The surface covered by this nanobody, on a carboxypeptidase family protein from Dyadobacter, was built mostly from strands and loops. It offered a tryptophan, a phenylalanine and several prolines and valines, interspersed with small polar residues and charges of both signs. All structures and effects on binding described here were predicted by a model, and none was measured in a laboratory.

Target sequence: MKRRQLLKLLGLASPTLLIAASCKEKLPTSPTIVTGKIIDEKGLPLEGAGLRLSGTNWKGFTPVPTFLSVTAESDKDGNYKLSQLIPKDTEVVSILSMATDKVPTGNQGYVPYVSRNNSFVPETAPVDIARENWGKTTTLNYQFIKQ

Starting nanobody: QVQLVESGGGLVQPGGSLRLSCAASGSDISLYTMGWYRQAPGKQRELVAHITRYGKTNYADSVKGRFTISRDNAKNTVYLQMNSLKPEDTAVYYCNEQRLYWDSSNQLQQKPTDSWGQGTQVTVSS

The predicted pose of the binder on its target:
């Protein structure tokens, strides 16, 4: 009953061990899901905004993907869903906005902001999906602001 | 606007040790892979060690077994312990964040930021 709440209360950021294995880095057997809503600068749902979920490991200094890009575009209500079973040997799972034909990004397009602590901050780097949330659903909301 | 301040360099004899520090501000290093680079006179800057945000380390062959990278995210600081130093380790040492991105060919790339500190000089001579 108190295992997850105790970890939150202590502020632990370490990965959660899976019950079935003795390895502390054993990955979950269910998909990691990221969902949320994407809104524009007026707070209205934004259709066609793109997001990319990726997994990374390293071979020496060289980053290598453990899965090819998993992408989604927001629907007419601004909703999106990304889903991926995290492959063996993945070190980092992250989500990053991407340009689409409907919603370009950059200087002459939209600038993405991501929700943190109930406010939107600029997306300056991929957002990490913490290891304790692998195999679970994470809600992550975006605001894309048109220039 | 990451600002990086390297320290801990100096003059040391071959076989000696130094511990470098890299204090960061304007960025939370816990979000990134951090790297130590070095640049000898007349040479290009080269990556010698990196540490991922979850603590996986990698080293250039020339320093493997002699150098150890570590991080203290609470202090926003990265370290490089250098043992068994050799004259060829003489260089200015820099730290930086490594950023991952997907290029237009869907190839995973990484690069340091454009924000470099002044570095810290390491000189190994008898």
């Amino acid at each position: 009953m108190k295992r997850r709440q105790l970890l939150k209360l202590l502020g632990l950021a370490s990965p959660t061990l899976l019950i079935a294995a003795s390895c502390k880095e054993k990955l979950p057997t269910s998909p990691t899901i990221v969902t949320g809503k994407i809104i524009d600068e007026k707070g209205l749902p934004l259709e066609g905004a793109g997001l990319r979920l990726s997994g990374t490991n390293w071979k020496g200094f060289t980053p290598v993907p453990t899965f090819l890009s998993v992408t989604a575009e927001s629907d007419k209500d601004g909703n999106y869903k990304l889903s991926q079973l995290i492959p063996k040997d993945t070190e980092v799972v992250s989500i990053l906005s991407m340009a689409t034909d409907k919603v370009p990004t950059g200087n002459q397009g939209y600038v993405p902001y991501v929700s943190r602590n109930n406010s939107f901050v600029p997306e300056t780097a991929p957002v990490d999906i913490a290891r304790e949330n692998w195999g679970k659903t994470t809600t992550l909301n975006y605001q894309f602001i048109k220039q | 606007q990451v600002q990086l301040v390297e320290s801990g360099g100096g003059l040391v004899q071959p076989g000696g040790s130094l511990r470098l520090s890299c204090a960061a501000s304007g960025s939370d290093i816990s979000l990134y892979t951090m790297g130590w680079y070095r640049q000898a006179p007349g040479k290009q800057r080269e990556l010698v060690a990196h540490i991922t945000r979850y603590g996986k380390t990698n080293y250039a062959d020339s320093v493997k077994g002699r150098f150890t990278i570590s991080r203290d995210n609470a202090k926003n600081t990265v370290y490089l312990q250098m043992n068994s130093l050799k004259p060829e380790d003489t260089a200015v040492y820099y730290c930086n964040e490594q950023r991952l991105y997907w290029d237009s060919s869907n190839q995973l790339q990484q690069k340091p930021t454009d924000s470099w500190g002044q570095g810290t000089q390491v000189t190994v001579s008898s």

Residues are numbered sequentially along each chain, without an antibody numbering scheme. A script made each trial's changes on the reference, meaning the best design so far, which at first was the starting nanobody. Changed residues always belong to the binder, whose binding loops are CDR1, CDR2 and CDR3.

Trial 1 was R53N/Q110I. In CDR2, Arg53 lay against the target's Val92 and formed a salt bridge with its Asp128. In CDR3, Gln110 touched target Pro63 and hydrogen-bonded to Trp58 and the Phe61 backbone. The pair ranked worse. Asn53 offered Asp128 only a neutral hydrogen bond, and Ile110 met Trp58 and Pro63 without polar bonds, so either change could have been responsible.

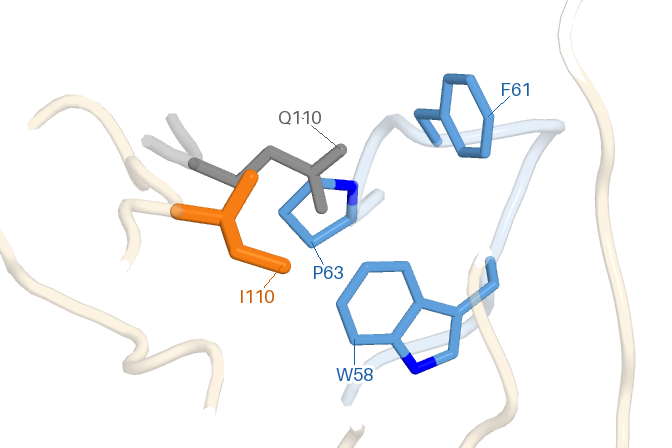
Q110I beside target Trp58, Phe61 and Pro63, with the old side chain gray, the new one orange and the target's residues blue. Only one of the repeated predictions is pictured each time, with dashes for its possible hydrogen bonds; the text goes by what most predictions agree on, which may be fewer bonds.

Trial 2, R53Y/L100G, replaced the same arginine along with CDR3's Leu100, which rested on target Thr56, Trp58 and Pro63. By the model, this design was far less likely to bind. It could not be placed reliably on the target, leaving no new contacts to interpret. Removing a charge and a hydrophobic side chain together may have been too much.

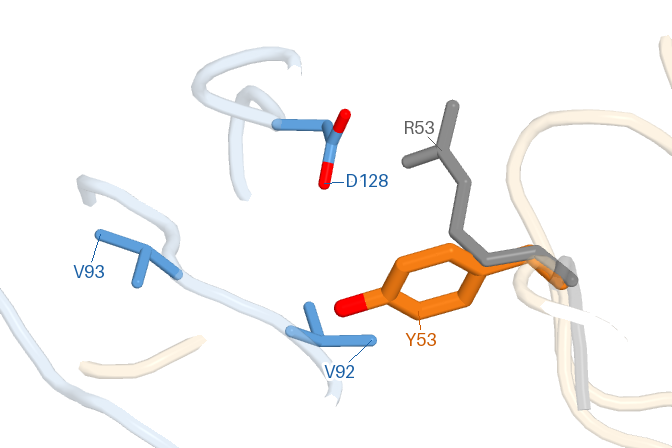
R53Y with target Val92, Val93 and Asp128, the variant laid onto the reference pose.

In trial 3, L31F/Y54F, CDR1's Leu31 had only grazed target Arg116, while CDR2's Tyr54 had touched target Glu91, Val92 and Arg131 and hydrogen-bonded to Asp128. The predicted effect was negative. Phe31 leaned on Arg116, and Phe54 sat against Val92 and Asp128 without the hydrogen bond. The missing hydroxyl was a plausible cause, though it was not tested alone.

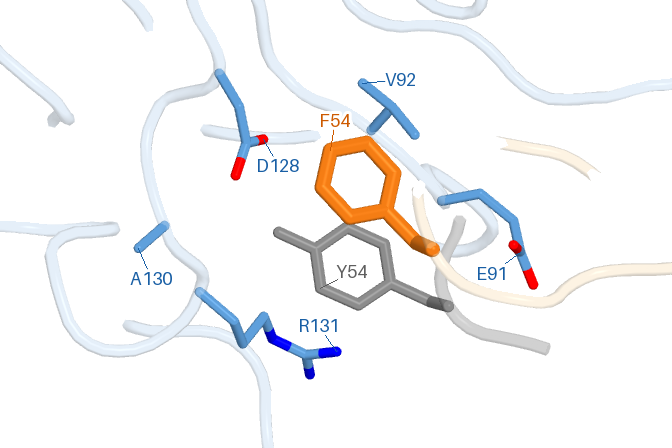
Y54F among target Glu91, Val92, Asp128, Ala130 and Arg131.

Trial 4, R53K/L100I, revisited the arginine paired with target Asp128 and the leucine beside target Trp58. It ranked about the same, and the reference stayed. Lys53 kept the salt bridge, suggesting that another positive side chain could serve there. Ile100 made no consistent contact with the target, and the contacts did not explain why that was tolerated.

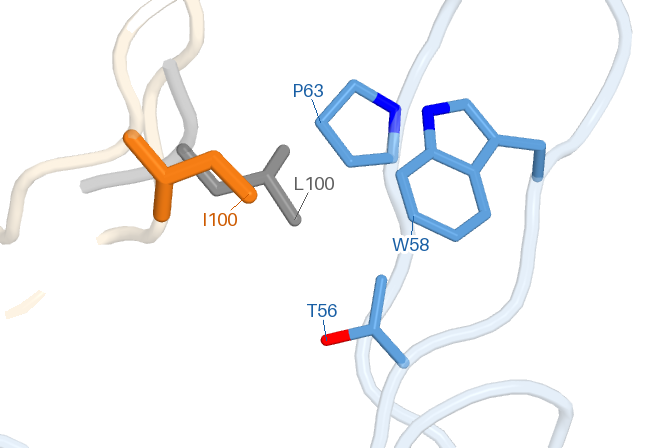
L100I with target Thr56, Trp58 and Pro63.

Trial 5 made one CDR1 change, T33H, at a threonine that just brushed target Trp58. The design was predicted to bind worse. His33 settled against Trp58 and the binder's Trp102 reached target Leu68, but its Leu108 lost target Thr56 and Val64. Accommodating the ring may have cost packing in this version of CDR3.

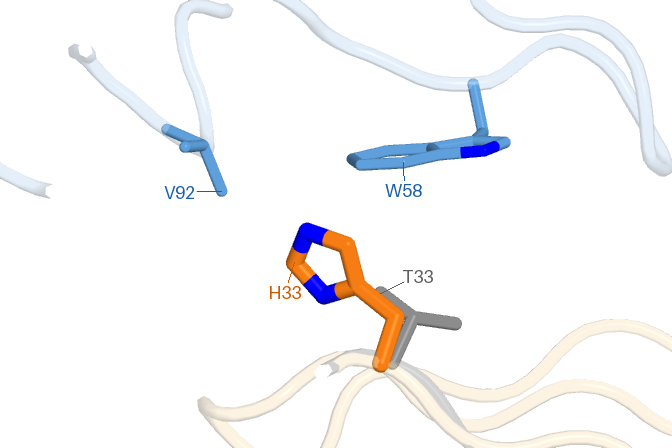
T33H near target Trp58 and Val92, the old binder laid onto the new pose.

Trial 6 combined N106G/L108P in CDR3. Asn106 had scarcely reached target Arg52, whereas Leu108 had covered target Thr56, Pro63, Val64 and Pro65. This design ranked better and became the reference. Gly106 remained marginal, Pro108 kept the stretch from Pro63 to Pro65, and the binder's Trp102 gained target Pro126. Proline restricts a backbone and glycine frees it, so the pair may have helped the loop adopt a more suitable shape.

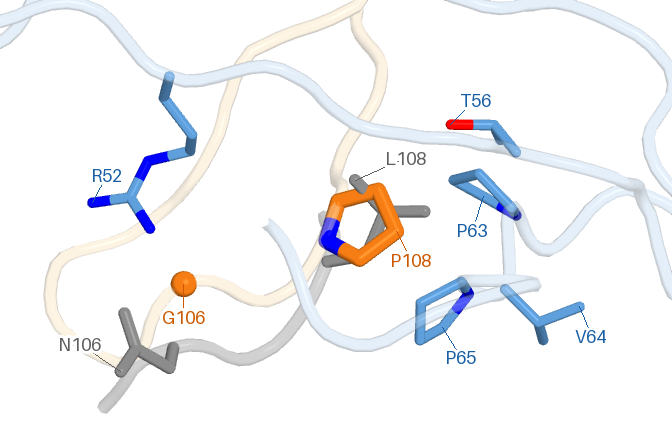
N106G/L108P with target Arg52, Thr56, Pro63, Val64 and Pro65.

Trial 7 was W102Y/Q110M. Trp102 now spanned target Arg52, Ser54, Leu96 and Pro126, and Gln110 still bonded to target Trp58 and the Phe61 backbone. The model judged the variant less likely to bind. Tyr102 kept Ser54 and Pro126 and added hydrogen bonds to target Thr56 and Ser94, while Met110 simply lay against Trp58 and Pro63. The binder's Tyr54 also lost its bond to target Asp128. The new polar contacts apparently did not repay the losses.

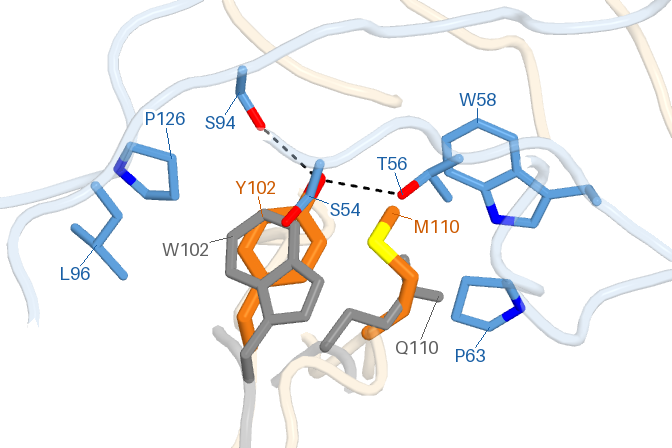
W102Y/Q110M with target Ser54, Thr56, Trp58, Pro63, Ser94, Leu96 and Pro126.

Trial 8, L100S, changed only the leucine lying on target Thr56, Trp58 and Pro63. Its predicted effect was strongly negative. Ser100 touched target Pro126 instead, and the binder's Gln110 lost both Pro63 and its bond to the Phe61 backbone. A small polar residue probably could not supply the hydrophobic bulk that supported this part of CDR3.

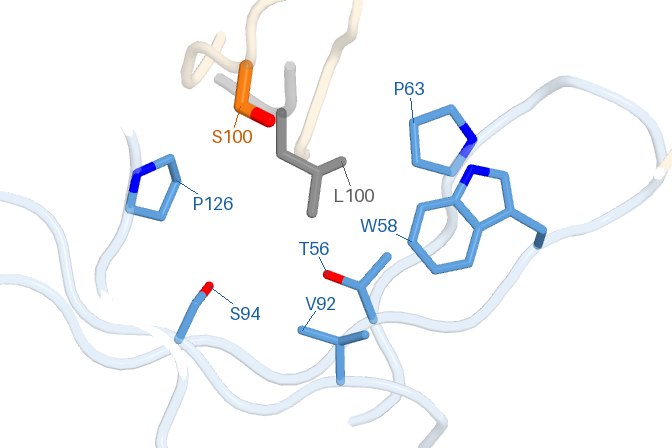
L100S among target Thr56, Trp58, Pro63, Val92, Ser94 and Pro126.

In trial 9, R99A/L100I, that leucine was changed together with Arg99, which only skimmed target Thr124 and Ala125. The design ranked far worse. Ala99 had no lasting contact, and Ile100 reached only target Trp58. Since isoleucine had been tolerated in trial 4, Arg99 may have mattered to the loop's shape or charge. However, the reference had changed since then, so the blame remained uncertain.

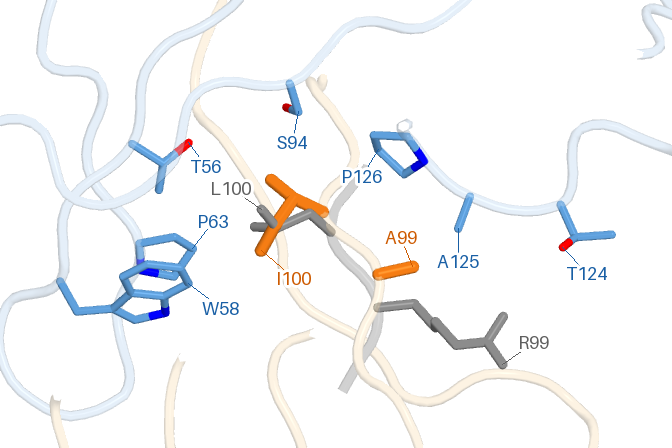
R99A/L100I with target Thr56, Trp58, Pro63, Ser94, Thr124, Ala125 and Pro126.

Trial 10, T33H/W102F, changed the threonine at the edge of target Trp58 and the tryptophan over target Arg52, Ser54, Leu96 and Pro126. It was predicted to bind better, and both changes were carried forward. His33 met Trp58, Phe102 traded Arg52 for target Ser94, and the binder's Pro108 gained target Thr56. The smaller ring at 102 may have let CDR3 sit closer. T33H alone had ranked worse in the starting design, so either the altered CDR3 suited it or W102F outweighed its cost.

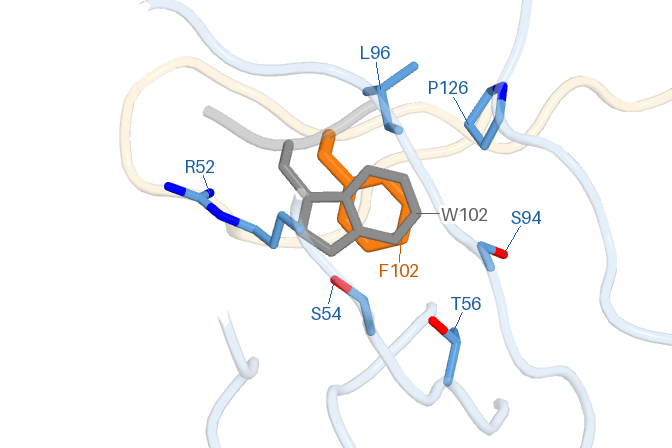
W102F with target Arg52, Ser54, Thr56, Ser94, Leu96 and Pro126.

Trial 11, Q109L/Q110F, replaced neighbouring glutamines. Gln109 hardly met target Pro63, while Gln110 lay against Pro63 and hydrogen-bonded to target Trp58. The predicted effect was negative. Leu109 stayed peripheral, and Phe110 touched Trp58 and Pro63 without the bond. The binder's His33 and Leu100 both lost Trp58, hinting that the new ring disturbed the packing around it.

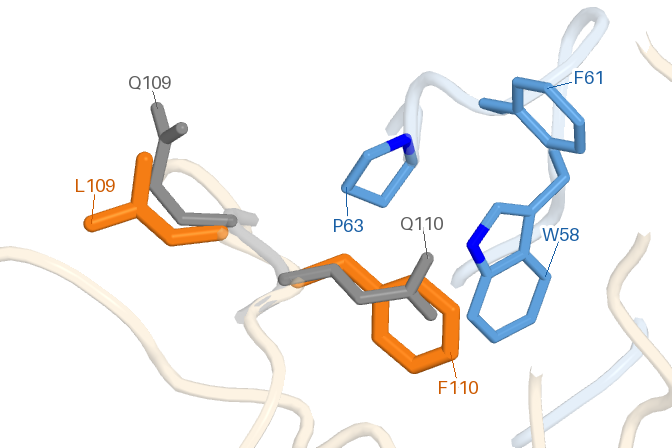
Q109L/Q110F beside target Trp58, Phe61 and Pro63.

Trial 12 was Y54W, at the tyrosine that rested on target Val92 and Arg131 and hydrogen-bonded to Asp128. By the model, binding became far less likely. Trp54 merely touched Asp128, and the binder's Thr52 lost its packing against target Glu91. Together with trial 3, this suggested that the site suited both tyrosine's size and its hydroxyl.

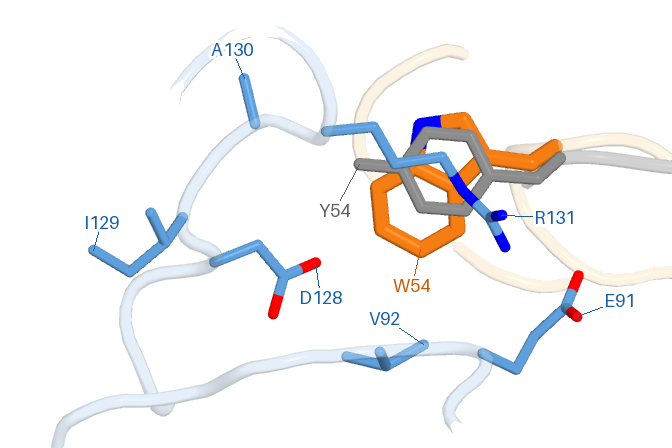
Y54W among target Glu91, Val92, Asp128, Ile129, Ala130 and Arg131.

Trial 13, R53H/Y59N, changed the salt-bridge partner of target Asp128 and a CDR2 tyrosine that only grazed target Phe61. It ranked far worse. His53 hydrogen-bonded to Asp128, and Asn59 remained marginal. The binder's Thr52 lost target Trp58 and Glu91, although its Lys56 gained a salt bridge to Glu91. Histidine is usually uncharged, so lost charge pairing was a likely factor, but Y59N could also have unsettled CDR2.

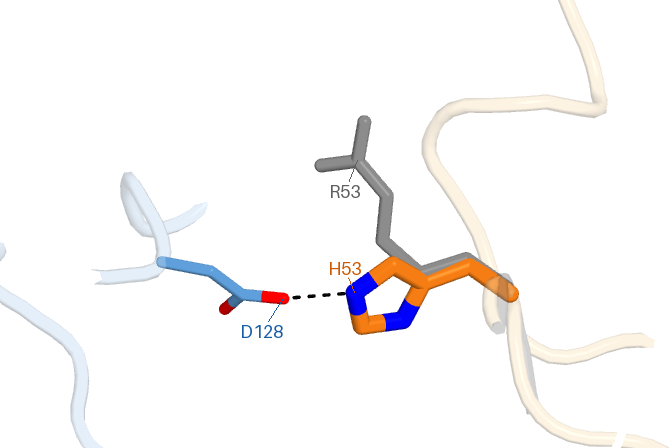
R53H with target Asp128, the old binder laid onto the new pose.

Trial 14 made R99K, at an arginine that by now had no persistent contact with the target. The predicted effect was roughly neutral, and arginine was kept. Lys99 found no stable partner either. This was consistent with a long, positive side chain playing an indirect role, without establishing one.

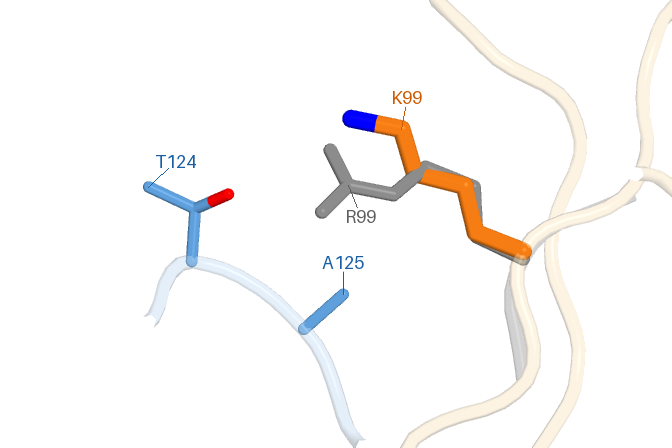
R99K with target Thr124 and Ala125.

In trial 15, K56H replaced a CDR2 lysine that touched target Glu91 and hydrogen-bonded to target Asn57 and the Trp58 backbone. The variant was predicted to bind worse. His56 bonded to Glu91 but gave up the lysine's hydrogen bonds, probably because the shorter, stiffer side chain could not reach that strand.

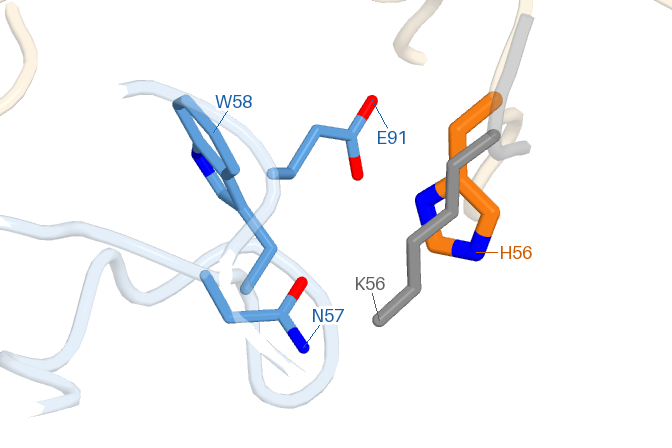
K56H beside target Asn57, Trp58 and Glu91.

Trial 16, G106N, restored the starting residue where glycine had been making only glancing contact with target Arg52. The design ranked better and became the reference. Asn106 now rested against Arg52, perhaps because the other changes had repositioned the loop. In hindsight, this pointed to Pro108 as the likelier source of the gain in trial 6.

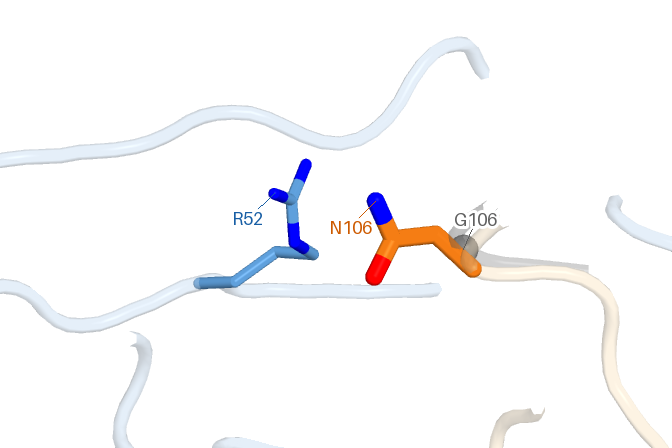
G106N next to target Arg52.

Trial 17 was T52M/N106Q. The binder's Thr52 sat against target Trp58 and Glu91, hydrogen-bonding to the latter, while Asn106 lay on target Arg52. The model made this variant less likely to bind. Gln106 added a hydrogen bond to Arg52, but Met52 kept only Trp58, and the binder's Arg53, Tyr54 and Leu100 each lost some packing. Replacing a compact hydroxyl-bearing residue with a long nonpolar one seemed the likelier cause, though the changes were not separated.

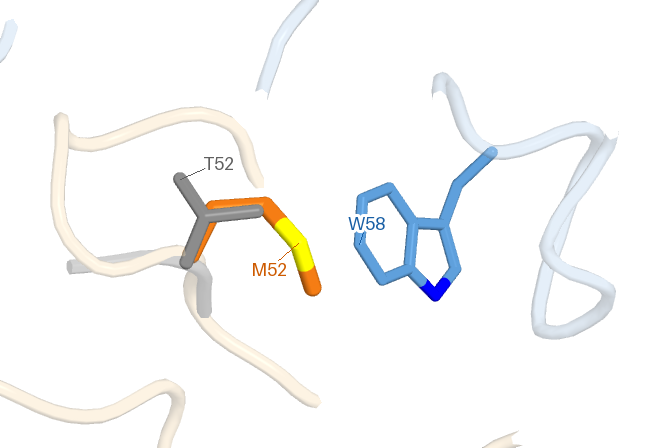
T52M with target Trp58, the old binder laid onto the new pose.

The best design overall came from trial 16 and differed from the start by T33H/W102F/L108P. It ranked far better than the starting nanobody, and its interface was predicted with confidence.

Final sequence: QVQLVESGGGLVQPGGSLRLSCAASGSDISLYHMGWYRQAPGKQRELVAHITRYGKTNYADSVKGRFTISRDNAKNTVYLQMNSLKPEDTAVYYCNEQRLYFDSSNQPQQKPTDSWGQGTQVTVSS

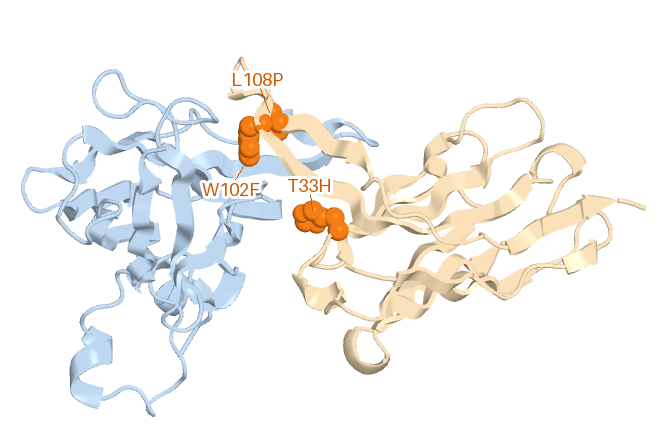
The final complex, with the target pale blue, the binder pale orange and the side chains changed by T33H/W102F/L108P as orange spheres.

The predictions favored a binder that surrounded the target's Trp58 and supplied polar partners for its Glu91 and Asp128. In CDR2, that meant a compact hydrogen-bonding threonine at 52, a positive arginine or possibly lysine at 53, tyrosine at 54 and the reach of lysine at 56. The binder's Leu47, His50, Asn58 and Ala60 covered target Phe61 but were never varied.

In CDR3, the model favored hydrophobic bulk at 100, most dependably leucine, and a hydrogen-bonding glutamine at 110. It also preferred proline at 108 against the target's Pro63 to Pro65, phenylalanine at 102 in combination with CDR1's His33, and, in that setting, asparagine at 106 beside target Arg52.

The predictions argued against shrinking Leu100 or putting tryptophan at 54 or histidine at 56. Less certainly, because the evidence came from paired changes, they also argued against removing the charge at 53 or 99, or the hydrogen-bonding groups at 52, 54 and 110. A new contact was no guarantee of better predicted binding, particularly when neighbouring residues lost theirs.